# An antibody against a strand and its flanking helices and loops

The surface this antibody covers centres on a short strand of hydrophobic and acidic side chains, bordered by helices and histidine-bearing loops. It belongs to a precorrin-2 dehydrogenase/sirohydrochlorin ferrochelatase family protein from Thiomicrorhabdus chilensis, and the sequence shown may be just one domain.

Target sequence: MEHLPILVNLKGKHCLVVGGGEEAANKADLLIRAGAILTVIAPHMSEAMRKHLSAGHIVWDIEQFSAEAMSHVPRPCFVVSVAENASINRAVARYCQQHHILVSLLGEREQSNFLFFNED

The binder is an antibody Fv, with its heavy chain (HC) and light chain (LC) each numbered sequentially.

Starting design: VH: QVQLQESGGGLVNLGGSMTLSCVASGFTLRNYYMSWVRQTPEKTLELVAAISAVLAKPYYPDTLKGRVTISRDNAKKTLYLQMSSLNFEDTALYYCARDNMEQLTMDYWGQGTTVTVSS VL: DIELTQSPPSLPVSLGDQVSISCRSSQSLLDRDGDINLHWYLQKPGQSPKLVIYKVSDRASGVPDRFSGSGSGTDFTLKISRVAAEDLGLYFCSQRDMYWTTFGSGTKLEIK

Modelled complex:
């Protein structure tokens, strides 16, 4: 399997992170540095992610992800899922496939459309 | 600089309908949970409806579900509450409020708009 | 289904008094993240509610240090060490469970 390394400018682009833990915060940091307008969907949030919230870099929806809830959300160009529950990650993957959205699923290399640099 | 201005209250007949509005300024409306909270003549506070941030998911108490609708128009910076099948218990002062997502509090409230249900 | 019971419902005071207001919840308010989302609001006569204390003990911006909050589990207390005229009004505790907010029954702080 081959991957194409690219540099992406996400300034003004909507991105979505599903999950609020430490790994979600690390991915959020990369998206924020690339200029993304970032929404985080999670029922709770780690201290690291709360730093992004306090800095005004993310918008938080206190929810579990569901495809039904996405009907009012501006279409994200990238989605990153780091949910605790594998069924949530599968729901995110299905949603992104159906809407032709590029997705990265932590720990699911085969189902991800993109990976972060140095991610195995 | 955050301001919330409710309007649309007044006298309404039993069984009637009405729509309340809340004009927001000084912040990006879609980034915040927003709520309608009412204060009864007995001064009791109760949640009427809430709407989530980007997902715009509405939440209603079971006792009001089916006869209230919360919505917002981000372009007009306006939050709405539609109420139908009004009864005497709906007589109250209705506030809109903005959540602080870090504290999980309601950090800004409007001045309120009064709804009075009569026969 | 969380209920908040405040006591007393009315608290007559003299300026300079030390007072305590109690809020009891029907169940533990400790959330999954280890936080307790129990808050206190003051509604002065003719005004909308304003936040005084959040998350049990943290003072909101601009709130003087004569206000303090404490408690755990189901029992919570707001203390005012020296009541000033601007402290008079109706006090509510509230709790937040994700998107659900409920309010206590209220305690009116008024001059004897």
């Amino acid at each position: 399997m081959e991957h194409l390394p690219i540099l992406v400018n996400l300034k003004g682009k909507h991105c979505l992170v599903v999950g609020g833990g430490e790994e979600a915060a690390n991915k959020a940091d990369l998206l924020i540095r690339a200029g993304a307008i970032l929404t985080v969907i999670a029922p709770h949030m780690s201290e690291a992610m709360r730093k992004h919230l306090s800095a005004g870099h993310i918008v938080w929806d206190i929810e579990q992800f569901s495809a039904e809830a996405m009907s009012h959300v501006p279409r994200p160009c990238f989605v990153v899922s780091v949910a605790e529950n594998a069924s949530i990650n599968r729901a995110v993957a299905r949603y992104c496939q159906q809407h032709h959205i590029l997705v990265s699923l932590l720990g699911e290399r085969e189902q991800s459309n993109f990976l972060f640099f140095n991610e195995d | 600089q955050v301001q919330l201005q409710e309007s649309g209250g007044g006298l309404v007949n039993l069984g009637g309908s009405m729509t309340l509005s809340c004009v927001a300024s000084g912040f990006t409306l879609r980034n915040y949970y927003m709520s309608w909270v009412r204060q009864t003549p007995e001064k009791t506070l109760e949640l009427v409806a809430a709407i989530s941030a980007v997902l715009a998911k509405p939440y209603y108490p079971d006792t009001l579900k089916g006869r209230v609708t919360i919505s917002r128009d981000n372009a007009k910076k306006t939050l709405y509450l539609q109420m139908s099948s009004l009864n005497f218990e709906d007589t109250a002062l209705y506030y809109c409020a903005r959540d602080n997502m870090e504290q999980l509090t309601m950090d800004y409230w409007g001045q309120g708009t009064t709804v009075t249900v009569s026969s | 289904d969380i209920e908040l019971t405040q006591s007393p419902p009315s608290l007559p005071v003299s300026l300079g008094d030390q007072v305590s207001i109690s809020c009891r919840s029907s169940q533990s308010l400790l959330d999954r993240d280890g936080d307790i989302n129990l808050h206190w609001y003051l509604q002065k006569p003719g005004q909308s509610p304003k936040l005084v204390i959040y998350k049990v003990s943290d003072r909101a911006s601009g709130v003087p240090d004569r206000f303090s909050g404490s408690g755990s589990g189901t029992d919570f207390t707001l203390k005012i060490s020296r009541v000033a005229a601007e402290d008079l009004g109706l006090y509510f505790c509230s709790q937040r469970d994700m998107y659900w907010t409920t309010f206590g029954s209220g305690t009116k702080l008024e001059i004897k």

Nothing here has been measured at the bench: all structures and binding effects are computed. Each design is compared with the parent, the best design so far.

## The histidine loops and the helix beside CDR-L1

HC A56, in CDR-H2, rests against target H72. What does an acid do here, in HC A56D?

Result: Predicted affinity falls. The aspartate still touches H72, and HC M101 gains contacts with target L53 and W60, so lost contact is no explanation. Perhaps the carboxylate sheds water without finding a polar partner. Alanine stays.

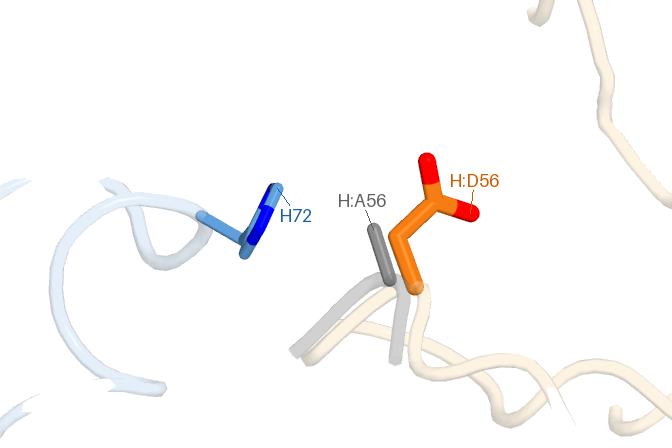
HC A56D beside target H72, with the old side chain in gray, the new one in orange and the target in blue. In every panel, a dashed line is a polar contact in that particular model; a bond that most other predictions lack is treated as absent in the text.

LC R32, in CDR-L1, lies against target H44 and hydrogen-bonds to it. What happens with the uncharged LC R32Q?

Result: Predicted binding is essentially unchanged. Glutamine makes both interactions, suggesting that neither needs a positive charge. The parent stands.

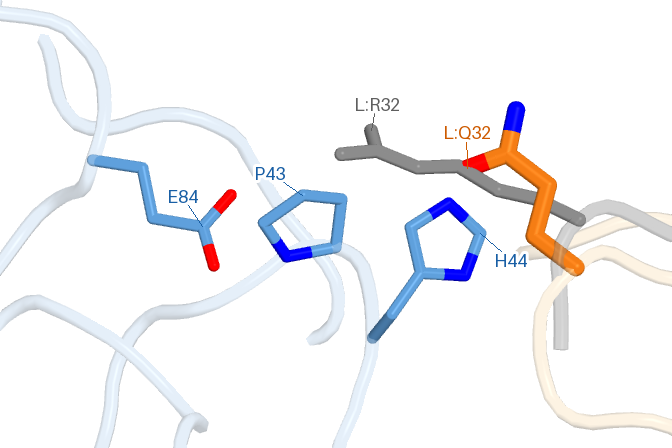
LC R32Q with target P43, H44 and E84.

In the same loop, LC D35 forms a salt bridge with R50 on a target helix. How does a longer acid fare, in LC D35E?

Result: The predicted effect is neutral, and the mutation is not kept. The bridge disappears, as do the contacts of LC D33 with target H44, so these interactions seem to contribute little overall.

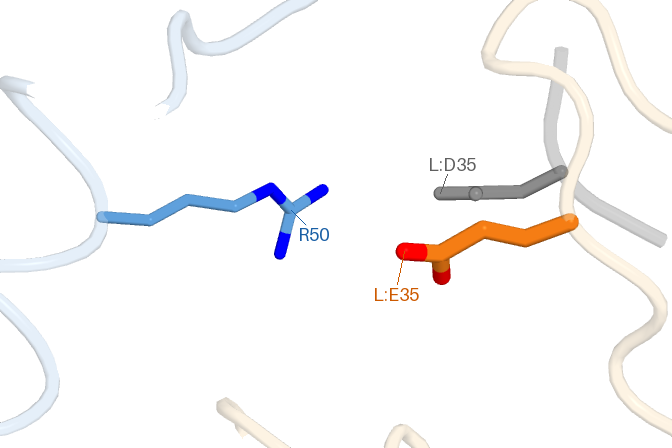
LC D35E with target R50.

What if LC R32F offers target H44 an aromatic ring?

Result: The mutation is predicted to impair binding severely, and arginine stays. The complex cannot be modelled reliably, leaving no new contacts to interpret. Losing all side-chain polarity here is one possible cause.

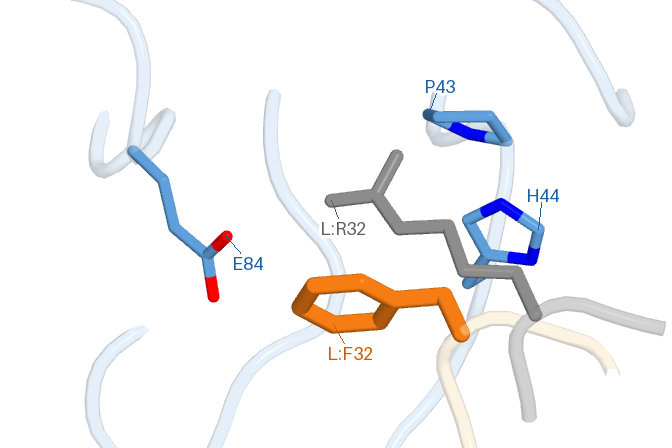
LC R32F with target P43, H44 and E84.

LC D33 hydrogen-bonds to target H44 and pairs with target R50. What follows when LC D33N turns the acid into an amide?

Result: Predicted affinity holds steady. Asparagine gives up H44 and the salt bridge but leans on R50, while HC Y59 adds packing against target E63. The charge appears dispensable, and the parent is unchanged.

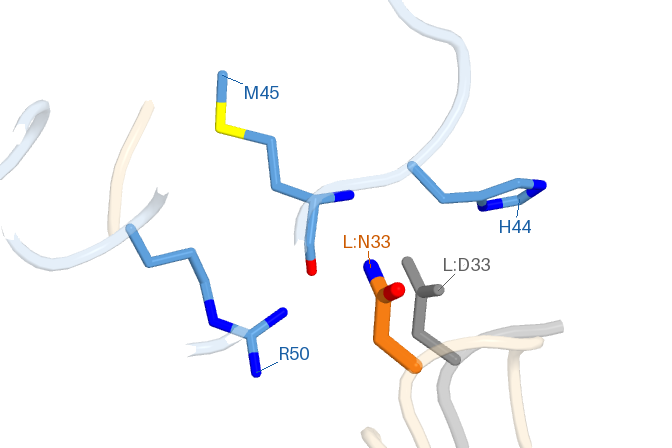
LC D33N with target H44, M45 and R50.

## The central strand and the neighbouring helix

LC R96, in CDR-L3, only grazes I62 on the target strand. What comes of shortening it, in LC R96A?

Result: Predicted affinity falls steeply, and no dependable binding arrangement emerges. So slight a contact cannot explain the loss; the arginine, which is retained, may support the antibody's own loop structure.

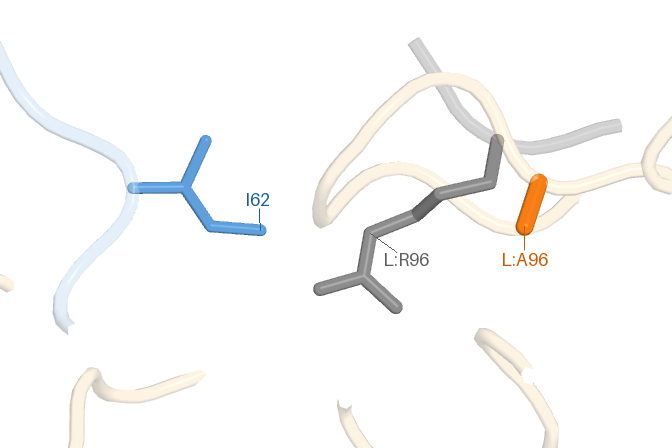
LC R96A with target I62.

HC N31, in CDR-H1, sits against V59 on the target strand. How does HC N31L fare beside this hydrophobic neighbour?

Result: The predicted effect is strongly negative, so asparagine stays. There is no trustworthy model of the new interface. Leucine may fit poorly, or the loop may depend on the polar amide.

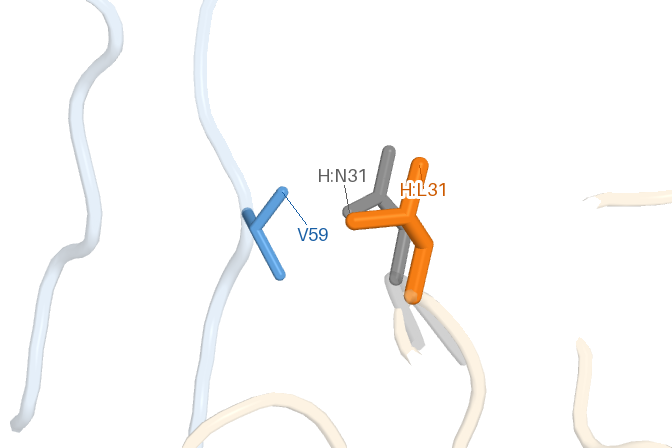
HC N31L with target V59.

Back opposite target R50, what happens when LC D35G removes the side chain altogether?

Result: Predicted binding hardly moves, and the parent stands. Glycine makes no lasting contact, and LC D33 also lets go of target H44 and R50. These salt bridges may barely repay the cost of taking their charges out of water.

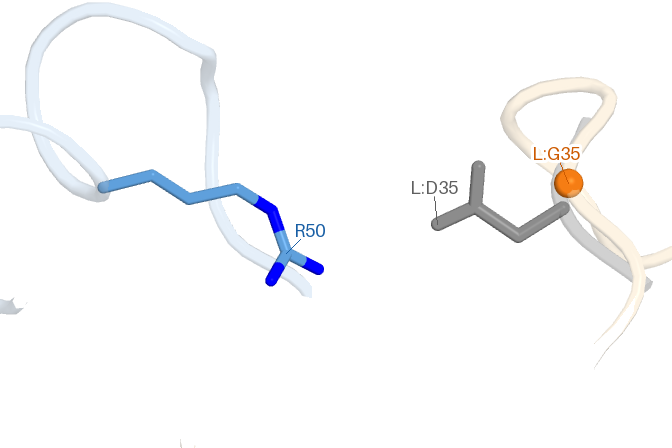
LC D35G with target R50.

HC A53, in CDR-H2, hydrogen-bonds to target D61 through its backbone. What does deleting its methyl group do, in HC A53G?

Result: The change is predicted to impair binding and is dropped. The backbone bond is lost, along with the contact of HC V54 with target V59 and the hydrogen bond from LC D33 to target H44. Glycine's flexibility probably loosens the loop: even a backbone interaction can depend on the side chain.

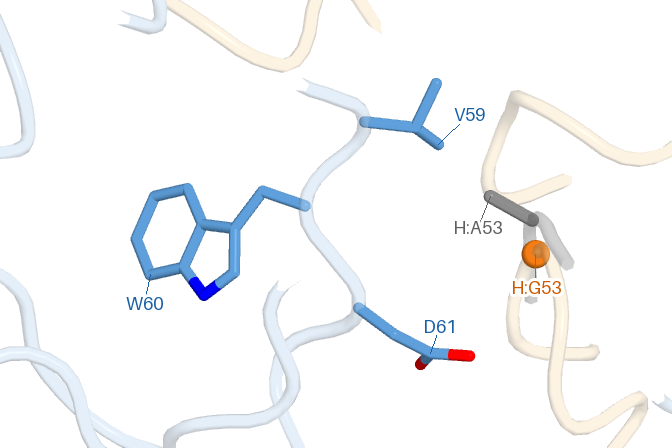
HC A53G with target V59, W60 and D61.

What about a large polar ring facing the target helix, in LC D35Y?

Result: Predicted affinity rises, and this design becomes the parent. In place of the salt bridge, tyrosine lies against target R50 and hydrogen-bonds to target E47. Its ring and hydroxyl may suit a patch that carries both charges.

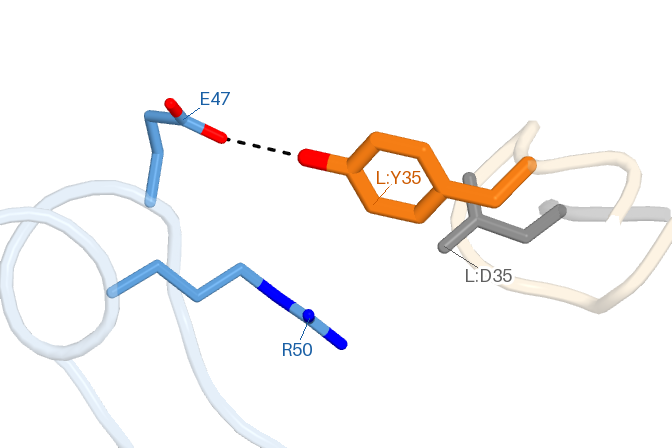
LC D35Y with target E47 and R50.

HC E102, in CDR-H3, hydrogen-bonds to target S54 farther along that helix. How does the small, nonpolar HC E102V compare?

Result: The mutation is predicted to improve binding and joins LC D35Y in the parent. Valine loses the hydrogen bond but touches both S54 and L53 of the target. Covering the leucine, with no charge to desolvate, plausibly outweighs that loss.

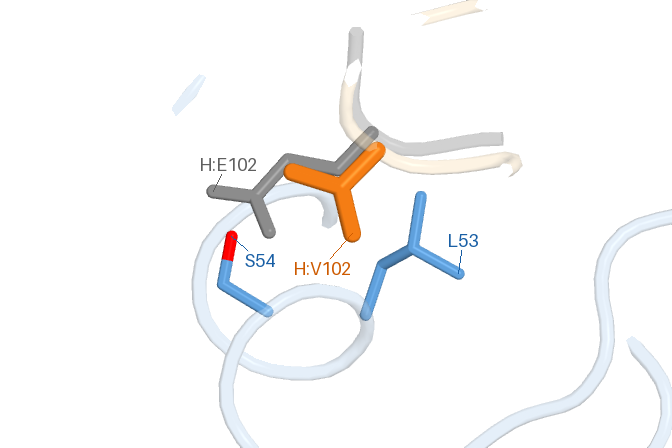
HC E102V with target L53 and S54.

On this parent, what does LC R32Y do beside target H44?

Result: There is no appreciable change in predicted affinity, so arginine stays. Tyrosine keeps the contact with H44 without the hydrogen bond. Arginine, glutamine and tyrosine all have a polar group that phenylalanine lacks, which may explain the pattern, although the two rings are tested on different parents.

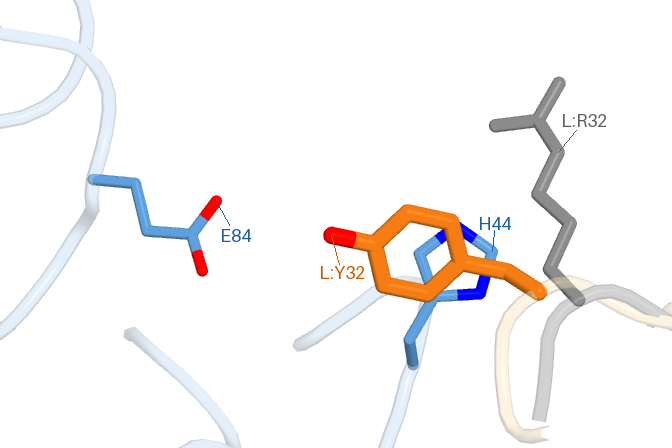
LC R32Y with target H44 and E84.

## The acids and isoleucine around the strand's edge

HC L55, in CDR-H2, nestles among target I41, A69, D61 and E63. With acids so close, what does HC L55R do?

Result: Predicted affinity drops sharply, and leucine stays. Arginine does form salt bridges with D61 and E63, and some packing appears elsewhere. But it loses I41 and its backbone bond to D61, HC S52 and A53 lose their bonds to that same acid, and HC N31 leaves target V59. Charge pairing apparently cannot replace a snug hydrophobic fit and the hydrogen bonds around it.

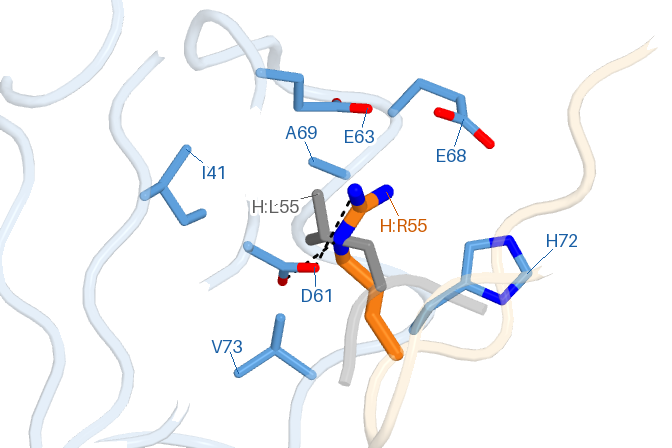
HC L55R with target I41, D61, E63, A69 and V73.

HC L104, in CDR-H3, just brushes target I62. What happens with the longer, more flexible HC L104M?

Result: The predicted effect is negligible. Methionine makes fuller contact with I62, but the cost of ordering its side chain may cancel the benefit. The parent keeps leucine.

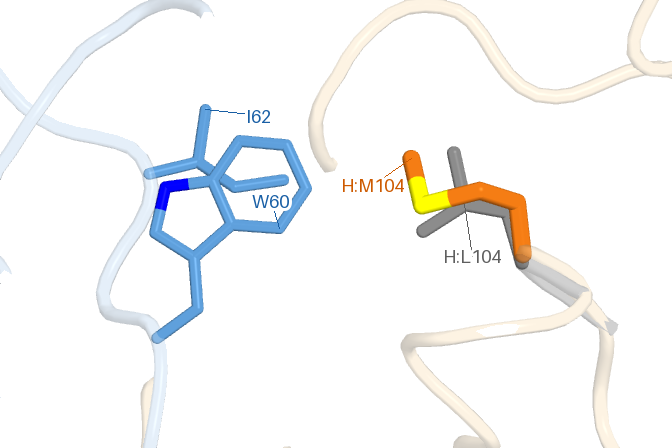
HC L104M with target W60 and I62.

LC Y99, in CDR-L3, has no persistent contact with the target. How does a smaller polar residue fare, in LC Y99N?

Result: The predicted effect is positive, and the mutation is carried forward. Asparagine settles against target I62 and hydrogen-bonds to its backbone. The short amide seems to fit the strand's edge in a way the bulky ring does not.

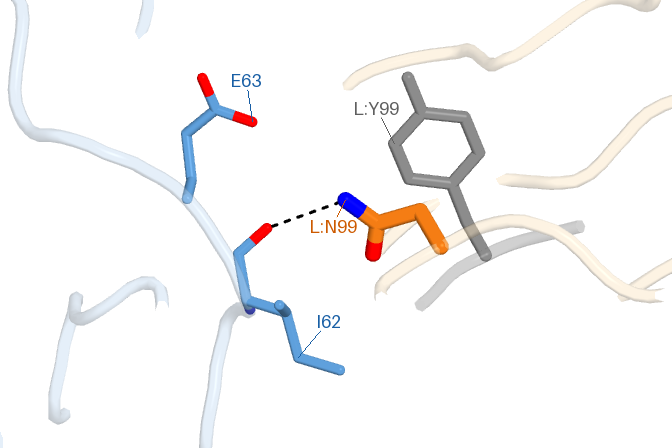
LC Y99N with target I62 and E63.

## The charged face of the helix

The parent's LC Y35 engages target E47 and R50. What does the same ring-to-amide exchange do here, in LC Y35N?

Result: Predicted affinity stays about level, and tyrosine is retained. Asparagine loses the E47 bond and scarcely reaches R50, so those contacts cannot fully explain tyrosine's earlier gain. Nor can removal of the acid alone, since glycine brings no gain on the starting design. A neutral polar side chain may be what matters, though the parents differ.

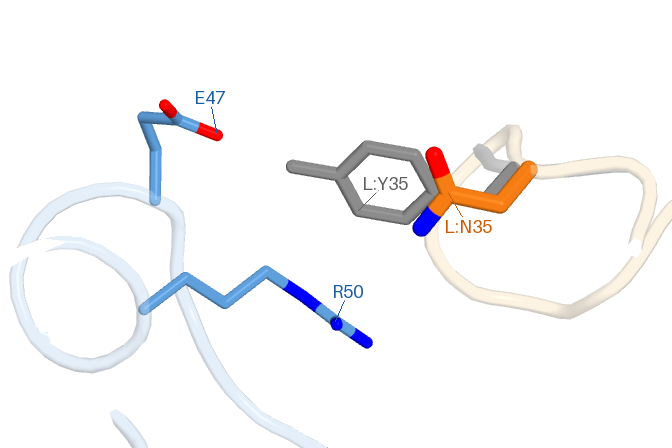
LC Y35N with target E47 and R50.

## The whole interface

The best design is HC E102V + LC D35Y + LC Y99N. Its predicted binding is far better than that of the starting design, and its interface is modelled with confidence.

Final design: VH: QVQLQESGGGLVNLGGSMTLSCVASGFTLRNYYMSWVRQTPEKTLELVAAISAVLAKPYYPDTLKGRVTISRDNAKKTLYLQMSSLNFEDTALYYCARDNMVQLTMDYWGQGTTVTVSS VL: DIELTQSPPSLPVSLGDQVSISCRSSQSLLDRDGYINLHWYLQKPGQSPKLVIYKVSDRASGVPDRFSGSGSGTDFTLKISRVAAEDLGLYFCSQRDMNWTTFGSGTKLEIK

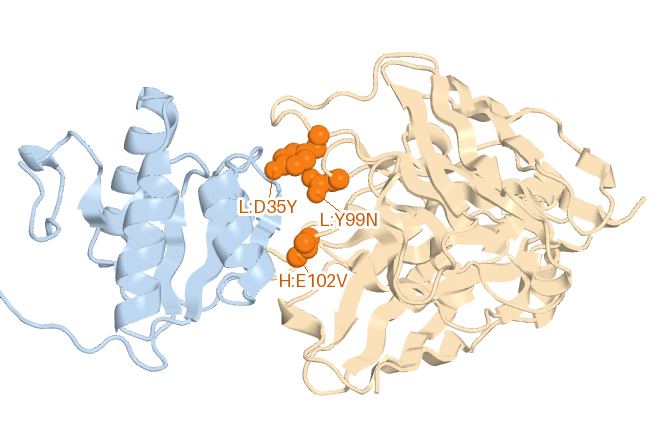
The final complex, with the target in pale blue, the binder in pale orange and the side chains that differ from the start as orange spheres.

The predictions favor a binder anchored on the target's central strand. HC S52 and the backbone of HC A53, V54 and L55 hold target D61, while HC K57 and Y59 engage target E63. HC Y33 and a short amide at LC 99 bond to the backbone of target I62. Alanine is preferred at HC 53 and 56, leucine at HC 55, asparagine at HC 31 and arginine at LC 96, each over the one alternative tried.

Along the helix, the predictions favor a small hydrophobic residue at HC 102, facing target L53, and a neutral polar one at LC 35, near target E47 and R50. Salt bridges to R50 appear optional, and LC 32 tolerates varied side chains that bear a polar group. The choices to avoid for predicted binding are arginine at HC 55, aspartate at HC 56, glycine at HC 53, leucine at HC 31, phenylalanine at LC 32, and alanine at LC 96, however little that arginine touches the target.